Improving a nanobody against an L,D-transpeptidase, one step at a time

The target is an L,D-transpeptidase from Gammaproteobacteria, a member of an enzyme family that crosslinks the bacterial cell wall. The binder is a nanobody, a single antibody domain that usually grips its target with three loops, CDR1, CDR2 and CDR3. Residues are numbered sequentially along each chain.

Target sequence: MKKTLSVLVKMSLFLSASSLAIPLDAAQSKHPKHHKSSVSASIPAEGRKVFIFNPRSLNWSIYGANGKLVRSGKAVGGKGYCPDVKRACRTPVGAYAIYHKEGPHFISSKYPLPRGGASMPWAMFFYKGFAIHGSNEMPGHHASHGCIRVYPNDARWMSGTLPVGTKVVVKSY
Starting nanobody: QVQLQESGGGLVQAGGSLRLSCAVSGISFRFNLVYWYRQAPGKQRELVAIIIGEDITGYADSAKGRFTISRDNTKNTVYLQMDNLKPEDTAVYYCNAGDVFSDYWGQGTQVTVSS

Computed backbone of the complex, before any changes:
């Protein structure tokens, strides 16, 4: 796949976001819900899509340009310590944006050390080498070197839905 | 109390160049995420370029190879260098600074590219 991605971000402040007919409950993953607070139904509108990773709740949520929740699901991020690199490897907290996307067969050039080769389907890079990507390794705790793992079907849907320029918020651990 | 001020727009002939500036004030820390957008008459606002941190950049297809986003942290300013300008680049150009909790827009600067 080519490294260059076409991005046409259309910012309509008044257009109907109701074209997203997926009810909040229907958009959630089949996995057990956390017993903590639910995902907010809305955020202040930004005129672009927003992806939020909440490491305390092990979830992602996506909001449309109008600030309404589109879909949410399980996410797994970077763990507190990575023995292979002998350092902390938490997903960096902050505000970022998808700047580059890869296809279904993308492979890490770095992990596993030393030669890479780990599958990263539908990788959506948001800061340095950190990406949102599909994974079948979705335990109930943080497990990556900093990437945000989502289920493969969620990653495929995200790749078709989230353009370059989608804001990526990583909340505090 | 974040404020963004764009400057550097104007009238230029096709093939020419402009450098837009987005001066950011009121931030007590180095902001991480800045966008350039543009909006032509009768069209929706569209992404032009992104800078994240010091040097991670992204571009819309219409901008690749012609536009370069950069930043100078000593001046709290983000730039958009626009080369080989075309009439279809005519628009109001806006900068936008995003953080985890907030989203801030400038007032815009007009770029007009004549044939």
């Amino acid at each position: 796949m080519k490294k260059t991605l076409s991005v046409l971000v259309k910012m309509s402040l008044f257009l109907s976001a109701s074209s997203l007919a997926i009810p909040l409950d229907a958009a959630q993953s089949k996995h057990p819900k956390h017993h903590k607070s639910s995902v907010s139904a809305s955020i202040p509108a930004e005129g672009r899509k927003v992806f939020i990773f909440n490491p305390r709740s092990l979830n992602w949520s996506i909001y449309g340009a109008n600030g309404k929740l589109v879909r949410s699901g399980k996410a797994v991020g970077g763990k507190g310590y990575c023995p292979d690199v002998k350092r902390a490897c938490r997903t960096p907290v902050g505000a970022y944006a998808i700047y580059h996307k890869e296809g279904p067969h993308f492979i890490s050039s770095k992990y596993p050390l030393p030669r890479g080769g780990a599958s990263m389907p539908w990788a959506m890079f948001f800061y340095k080498g950190f990406a949102i990507h599909g994974s079948n390794e979705m335990p109930g705790h943080h497990a990556s070197h900093g990437c945000i793992r989502v289920y493969p079907n969620d990653a495929r849907w995200m790749s078709g839905t989230l353009p370059v320029g989608t804001k990526v918020v990583v909340k505090s651990y | 109390q974040v404020q963004l001020q764009e400057s550097g727009g104007g009238l230029v002939q096709a093939g020419g160049s402009l450098r837009l500036s987005c001066a950011v004030s009121g931030i007590s820390f180095r902001f991480n995420l800045v966008y350039w957008y543009r909006q032509a008459p009768g069209k929706q606002r569209e992404l032009v370029a992104i800078i994240i941190g010091e040097d991670i950049t992204g571009y819309a297809d219409s901008a690749k190879g012609r536009f370069t986003i950069s930043r100078d942290n000593t001046k709290n300013t983000v730039y958009l260098q626009m080369d080989n300008l075309k009439p279809e680049d005519t628009a109001v150009y806006y900068c936008n600074a995003g953080d985890v909790f907030s989203d801030y827009w400038g007032q815009g600067t007009q770029v007009t590219v004549s044939s």

Every structure and every outcome here was computed, not measured in a laboratory.

In the starting model, the nanobody lay across target strands around Tyr96 to Tyr99 and Gly165 to Val170. CDR1 placed Leu33 on the target's Ala95, Tyr96, Ala97 and Lys167, while Tyr35 sat by Arg48 and Gly165. CDR2 set Ile52 and Ile56 among the target's tyrosines. CDR3 reached Arg48 through Asn96 and Asp103, and Gly94 and Ala95 through Val100. Each step below was compared with the running best, and its replacements were carried forward only if predicted binding improved.

Step 1. The replacement was leucine 33 to proline, in CDR1. The result was a far poorer predicted binder. Leu33 had rested on the target's Ala95, Tyr96, Ala97 and Lys167; with proline, the model found no reliable placement, so no new contacts can be read. Proline's rigid ring may have disturbed the loop as well as removing leucine's longer side chain.

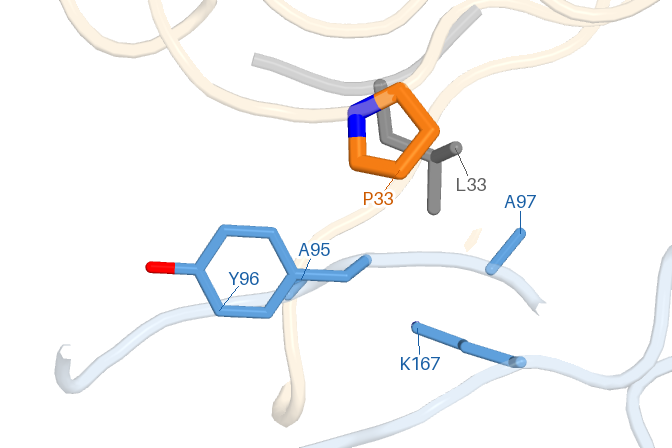
Leucine 33 (gray) and its replacement proline (orange), with the target's Ala95, Tyr96, Ala97 and Lys167 in blue. The close-ups each come from a single predicted structure, whose polar contacts are dashed; the text follows the consensus of the predictions, so the two can differ.

Step 2. The replacements were isoleucine 52 to methionine and tyrosine 59 to phenylalanine, both in CDR2, and serine 102 to aspartate, in CDR3. Together they brought a large predicted loss. Ile52 had packed among the target's Tyr96, Ala97, Tyr99 and Tyr127, Tyr59 had no lasting contact, and Ser102 only grazed Lys167. The model gave no trustworthy pose for the variant, and the three changes cannot be separated here.

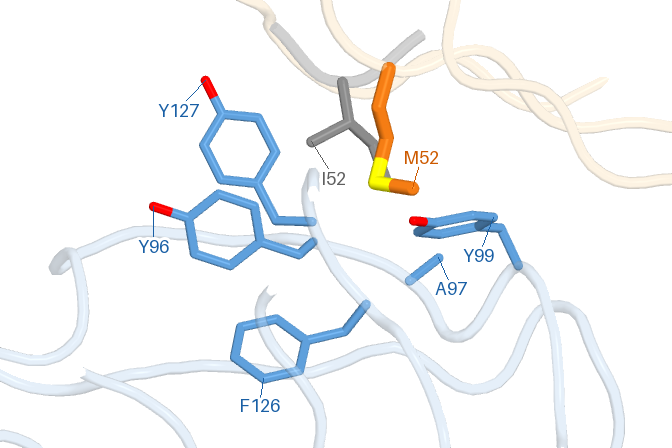
Isoleucine 52 to methionine, with the target's Tyr96, Ala97, Tyr99, Phe126 and Tyr127.

Step 3. The replacement was tyrosine 35 to arginine, in CDR1. The modelled interface deteriorated. Tyr35 had packed against the target's Arg48, Ala97 and Gly165, and its side chain had hydrogen-bonded to the backbone of Gly165. Arg35 held no lasting contact, and the nanobody settled in a different pose. A second positive charge near Arg48 was probably unwelcome.

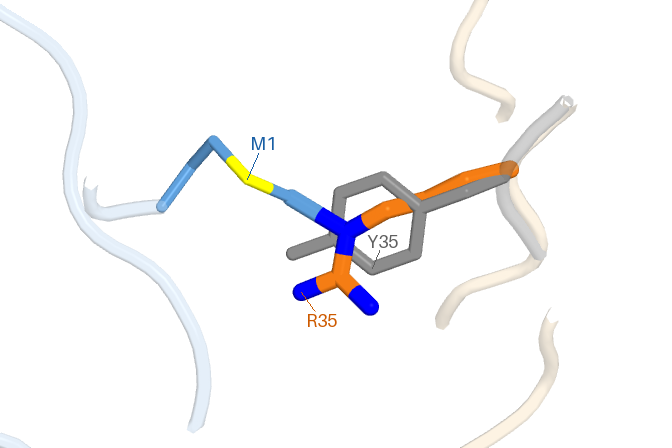
Tyrosine 35 to arginine, with the target's Met1 drawn.

Step 4. The replacement was asparagine 96 to valine, in CDR3. Computed binding went down. The hydrogen bond from Asn96 to the target's Arg48 vanished, and Val96 made no steady contact instead. Valine's nonpolar side chain cannot form such a bond, which likely contributed. A new salt bridge between the binder's Asp103 and the target's Lys167 did not make up the difference.

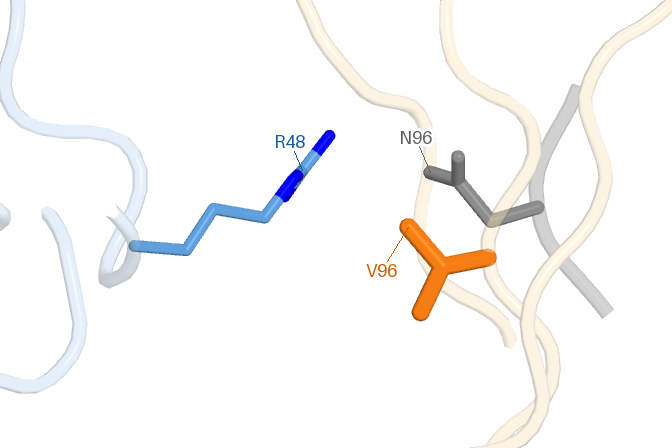
Asparagine 96 to valine, with the target's Arg48.

Step 5. The replacements were valine 100 to isoleucine, serine 102 to asparagine and aspartate 103 to alanine, all in CDR3. This was a better predicted binder, so all three became part of the running best. Ile100 kept its packing on the target's Gly94 and exchanged Ala95 for Val169. The backbone of Asn102 gained a hydrogen bond to Lys167. Asp103 had formed a salt bridge with Arg48 but also sat near the like-charged Glu46; Ala103 only brushed both. Relief from that repulsion may have offset the lost salt bridge, though no single change can be credited.

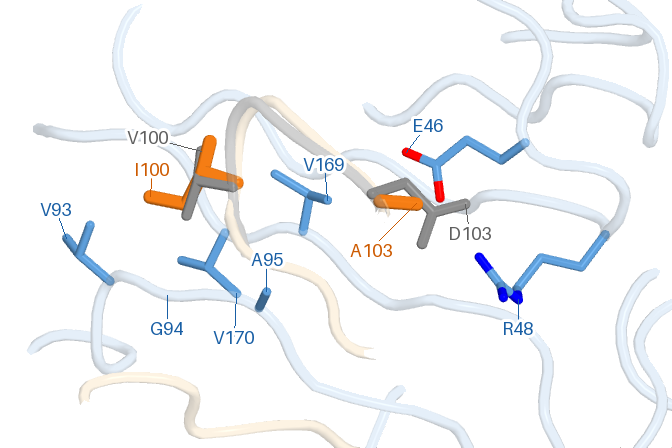
Valine 100 to isoleucine and aspartate 103 to alanine, with target residues including Glu46, Arg48, Gly94, Ala95 and Val169.

Step 6. The replacement was isoleucine 52 to methionine, in CDR2, this time alone. It was predicted to destabilize the complex strongly. Met52 still packed on the target's Tyr96, Ala97 and Tyr99, but met Phe126 rather than Tyr127. The pose shifted, and the binder's Leu33 lost Lys167. Methionine is just as greasy but unbranched and more flexible, so it may fill this pocket less neatly.

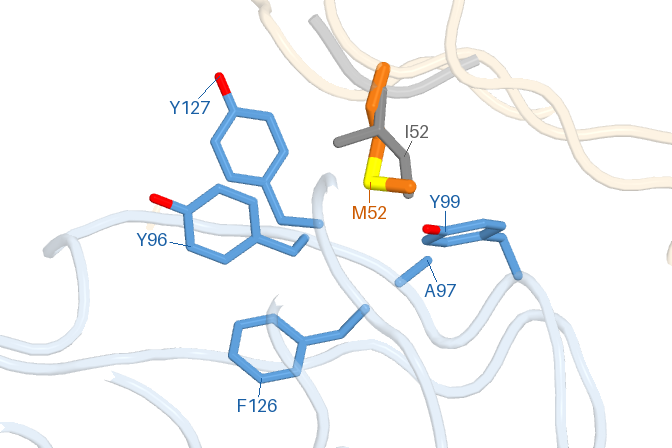
Isoleucine 52 to methionine on the updated design, with the target's Tyr96, Ala97, Tyr99, Phe126 and Tyr127.

Step 7. The replacements were threonine 57 to tyrosine, in CDR2, and asparagine 96 to tyrosine and aspartate 99 to tryptophan, in CDR3. The modelled interface deteriorated greatly. Thr57 had lightly touched the target's Tyr99, Asn96 had hydrogen-bonded to Arg48, and the backbone of Asp99 had bonded to Lys167. No dependable pose emerged with the new residues. Three bulky aromatic rings may have crowded the site, but their shares are unknown.

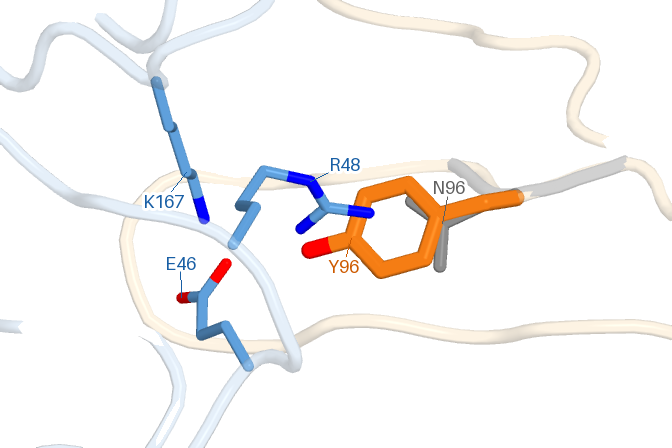
Asparagine 96 to tyrosine, with the target's Glu46, Arg48 and Lys167.

Step 8. The replacement was leucine 33 to methionine, in CDR1. Computed binding went down sharply. In the running best, Leu33 packed on the target's Ala95, Tyr96 and Lys167; the model could not place the methionine version with confidence. Since both side chains are nonpolar, the trouble may lie in shape or flexibility rather than greasiness.

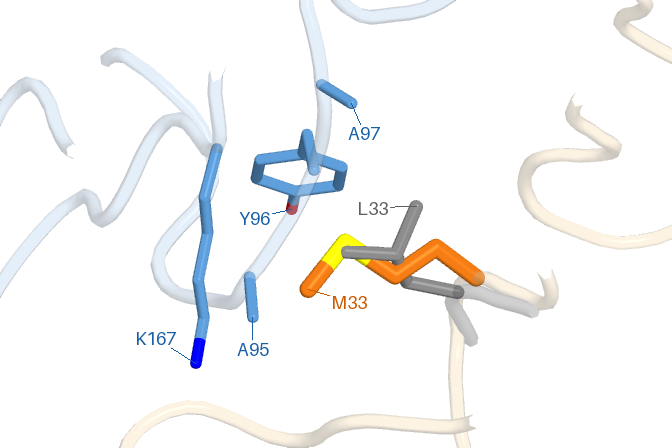
Leucine 33 to methionine, with the target's Ala95, Tyr96, Ala97 and Lys167.

Step 9. The replacements were isoleucine 52 to leucine and isoleucine 56 to phenylalanine, both in CDR2. They made a far poorer predicted binder. Ile52 had packed on the target's Tyr96, Ala97, Tyr99 and Tyr127, and Ile56 on Tyr99, Tyr127 and Lys128. With both changed, the pose was too uncertain to read. Both newcomers are nonpolar, so a mismatch of shape is a reasonable guess, but the pair cannot be untangled.

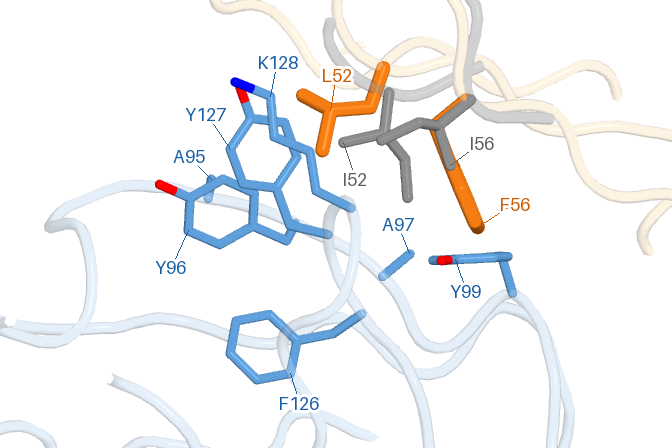
Isoleucine 52 to leucine and isoleucine 56 to phenylalanine, with target residues including Tyr96, Tyr99, Tyr127 and Lys128.

Step 10. The replacement was isoleucine 56 to leucine, in CDR2. A large predicted loss followed. Ile56 had packed on the target's Tyr99, Tyr127 and Lys128; Leu56 lay instead against Phe125 and Gly129, in a different overall pose. The two side chains match in size and greasiness and differ only in branching, so the contacts show what moved without fully explaining why.

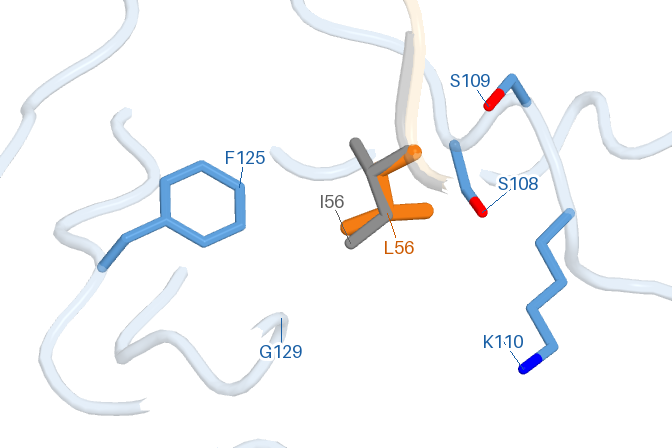
Isoleucine 56 to leucine, with target residues including Lys110, Phe125 and Gly129.

Step 11. The replacements were asparagine 32 to tyrosine and leucine 33 to glutamine, neighbors in CDR1. Together they were predicted to destabilize the complex severely. The side chain of Asn32 had hydrogen-bonded to the backbone of the target's Ala95, beside Leu33's packing on Ala95, Tyr96 and Lys167. No credible pose came back. Polar glutamine probably suits that packing poorly, though the larger Tyr32 may share the blame.

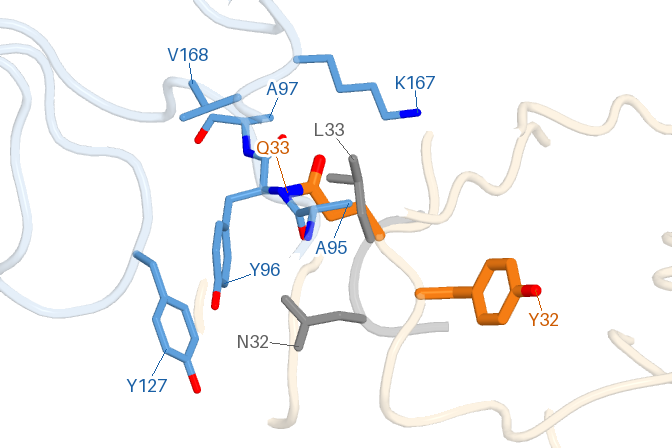
Asparagine 32 to tyrosine and leucine 33 to glutamine, with target residues including Ala95, Tyr96, Ala97 and Lys167.

Step 12. The replacements were leucine 33 to isoleucine, in CDR1, and asparagine 102 to aspartate, in CDR3. Computed binding fell by a large margin. Ile33 kept the target's Ala95 and Tyr96 and added Ala97, but lost Lys167. Asp102 no longer made the backbone hydrogen bond to Lys167, and the binder's Ile52 let go of Tyr96. Aspartate's opposite charge evidently did not rescue the Lys167 contact; which change did more harm is unclear.

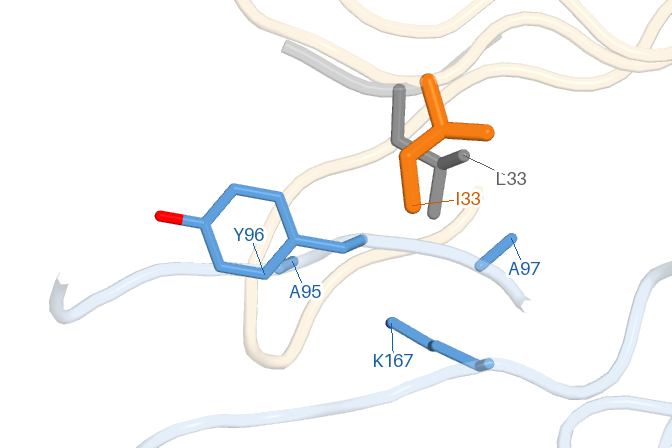
Leucine 33 to isoleucine, with the target's Ala95, Tyr96, Ala97 and Lys167.

Step 13. The replacements were leucine 33 to glutamate, in CDR1, glycine 58 to serine, in CDR2, and asparagine 96 to serine, in CDR3. The trio was a far poorer predicted binder. Leu33 had supplied nonpolar packing, Gly58 a faint touch on the target's Tyr99, and Asn96 a hydrogen bond to Arg48. The model offered no firm pose. A charged glutamate in a mostly nonpolar spot is a plausible cause, but not an isolated one.

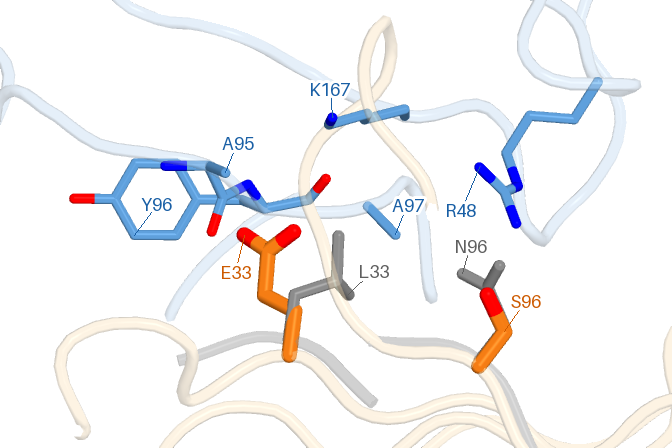
Leucine 33 to glutamate and asparagine 96 to serine, with the target's Arg48, Ala95, Tyr96, Ala97 and Lys167.

Step 14. The replacement was glycine 58 to serine, in CDR2, on its own. The modelled interface improved, and Ser58 joined the running best. Where Gly58 had only skimmed the target's Tyr99, Ser58 packed against it. Glycine has no side chain to offer, so even serine's small one may have helped. This also suggests that Ser58 was not what spoiled the previous trio.

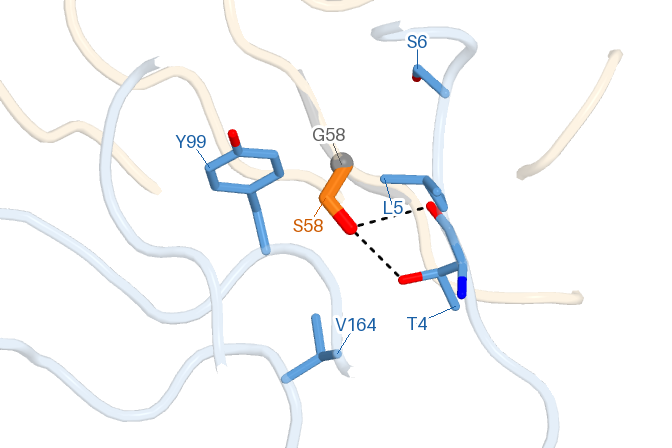
Glycine 58 to serine, with target residues including Tyr99 and Val164.

Step 15. The replacements were phenylalanine 29 to tyrosine, in CDR1, and glycine 98 to asparagine, in CDR3. They gave a predicted gain, and both were carried forward. Residue 29 had no steady contact before or after. Asn98, replacing a glycine that barely met the target's Ala95 and Lys167, hydrogen-bonded to Arg48 and Lys167 and packed on the latter. The backbone bonds from Asp99 and Asn102 to Lys167 were lost. Asn98's new polar contacts may outweigh them, but the pair was never split.

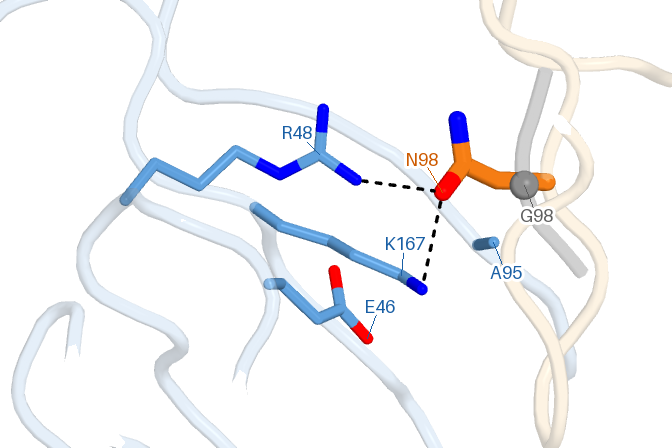
Glycine 98 to asparagine, with the target's Glu46, Arg48, Ala95 and Lys167.

Step 16. The replacements were isoleucine 50 to leucine and isoleucine 56 to methionine, in CDR2, and isoleucine 100 to glutamate, in CDR3. The complex was predicted to be strongly destabilized. Ile50 had packed on the target's Ala97, Ile56 on Tyr99, Tyr127 and Lys128, and Ile100 on Gly94 and Val169. In a different pose, Leu50 merely grazed His100 and Glu102, Met56 moved to Phe106, Met120 and Phe125, and Glu100 held nothing steadily. Charged glutamate probably fits poorly where isoleucine met nonpolar neighbors, but the three effects are mixed.

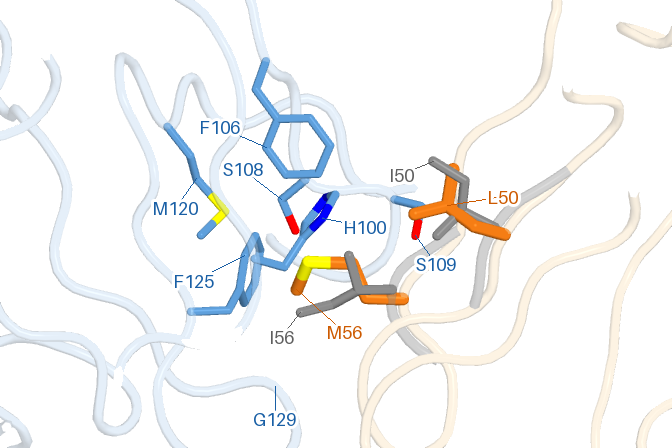
Isoleucine 50 to leucine and isoleucine 56 to methionine, with target residues including His100, Phe106, Met120 and Phe125.

The overall best was therefore the design from step 15, a far better predicted binder than the start. It carries Tyr29, Ser58, Asn98, Ile100, Asn102 and Ala103.

Final nanobody: QVQLQESGGGLVQAGGSLRLSCAVSGISYRFNLVYWYRQAPGKQRELVAIIIGEDITSYADSAKGRFTISRDNTKNTVYLQMDNLKPEDTAVYYCNANDIFNAYWGQGTQVTVSS

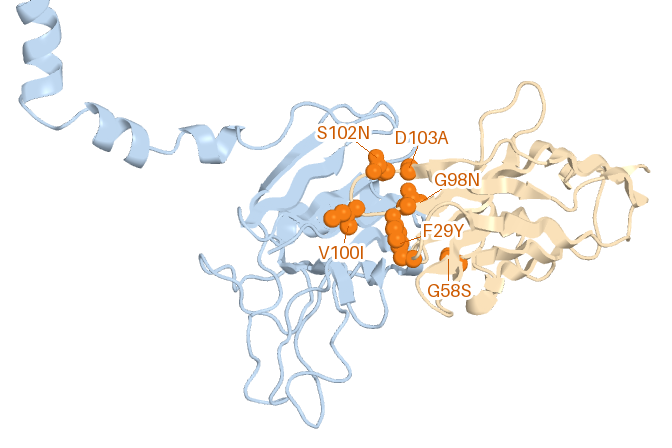
The whole final complex, with the target in pale blue, the binder in pale orange and the side chains that differ from the start as orange spheres.

What does this target want from a binder? The predictions favor a nonpolar core with precise shapes. Leucine was favored at position 33, against the target's Ala95, Tyr96 and Lys167: proline and methionine each failed alone, and isoleucine, glutamine and glutamate failed in company. Isoleucine was favored at 52 and 56, among the target's Tyr99 and Tyr127; even close nonpolar relatives did poorly there, with methionine at 52 and leucine at 56 tested singly. Ile100 belongs to a favored set, and glutamate there came with a large loss, though never alone.

Around that core, the predictions favor polar side chains that can reach Arg48 and Lys167. Asn96 is best left alone, since valine by itself weakened predicted binding, and Asn98 looks promising. Tyr35 appears to matter for Arg48 and Gly165, where arginine was a poor substitute. Ser58 earned its place alone, although its packing on Tyr99 is not among the steady contacts of the final model. The things to avoid are added positive charge beside Arg48, charged or polar groups in the nonpolar core, and the assumption that one greasy side chain can stand in for another.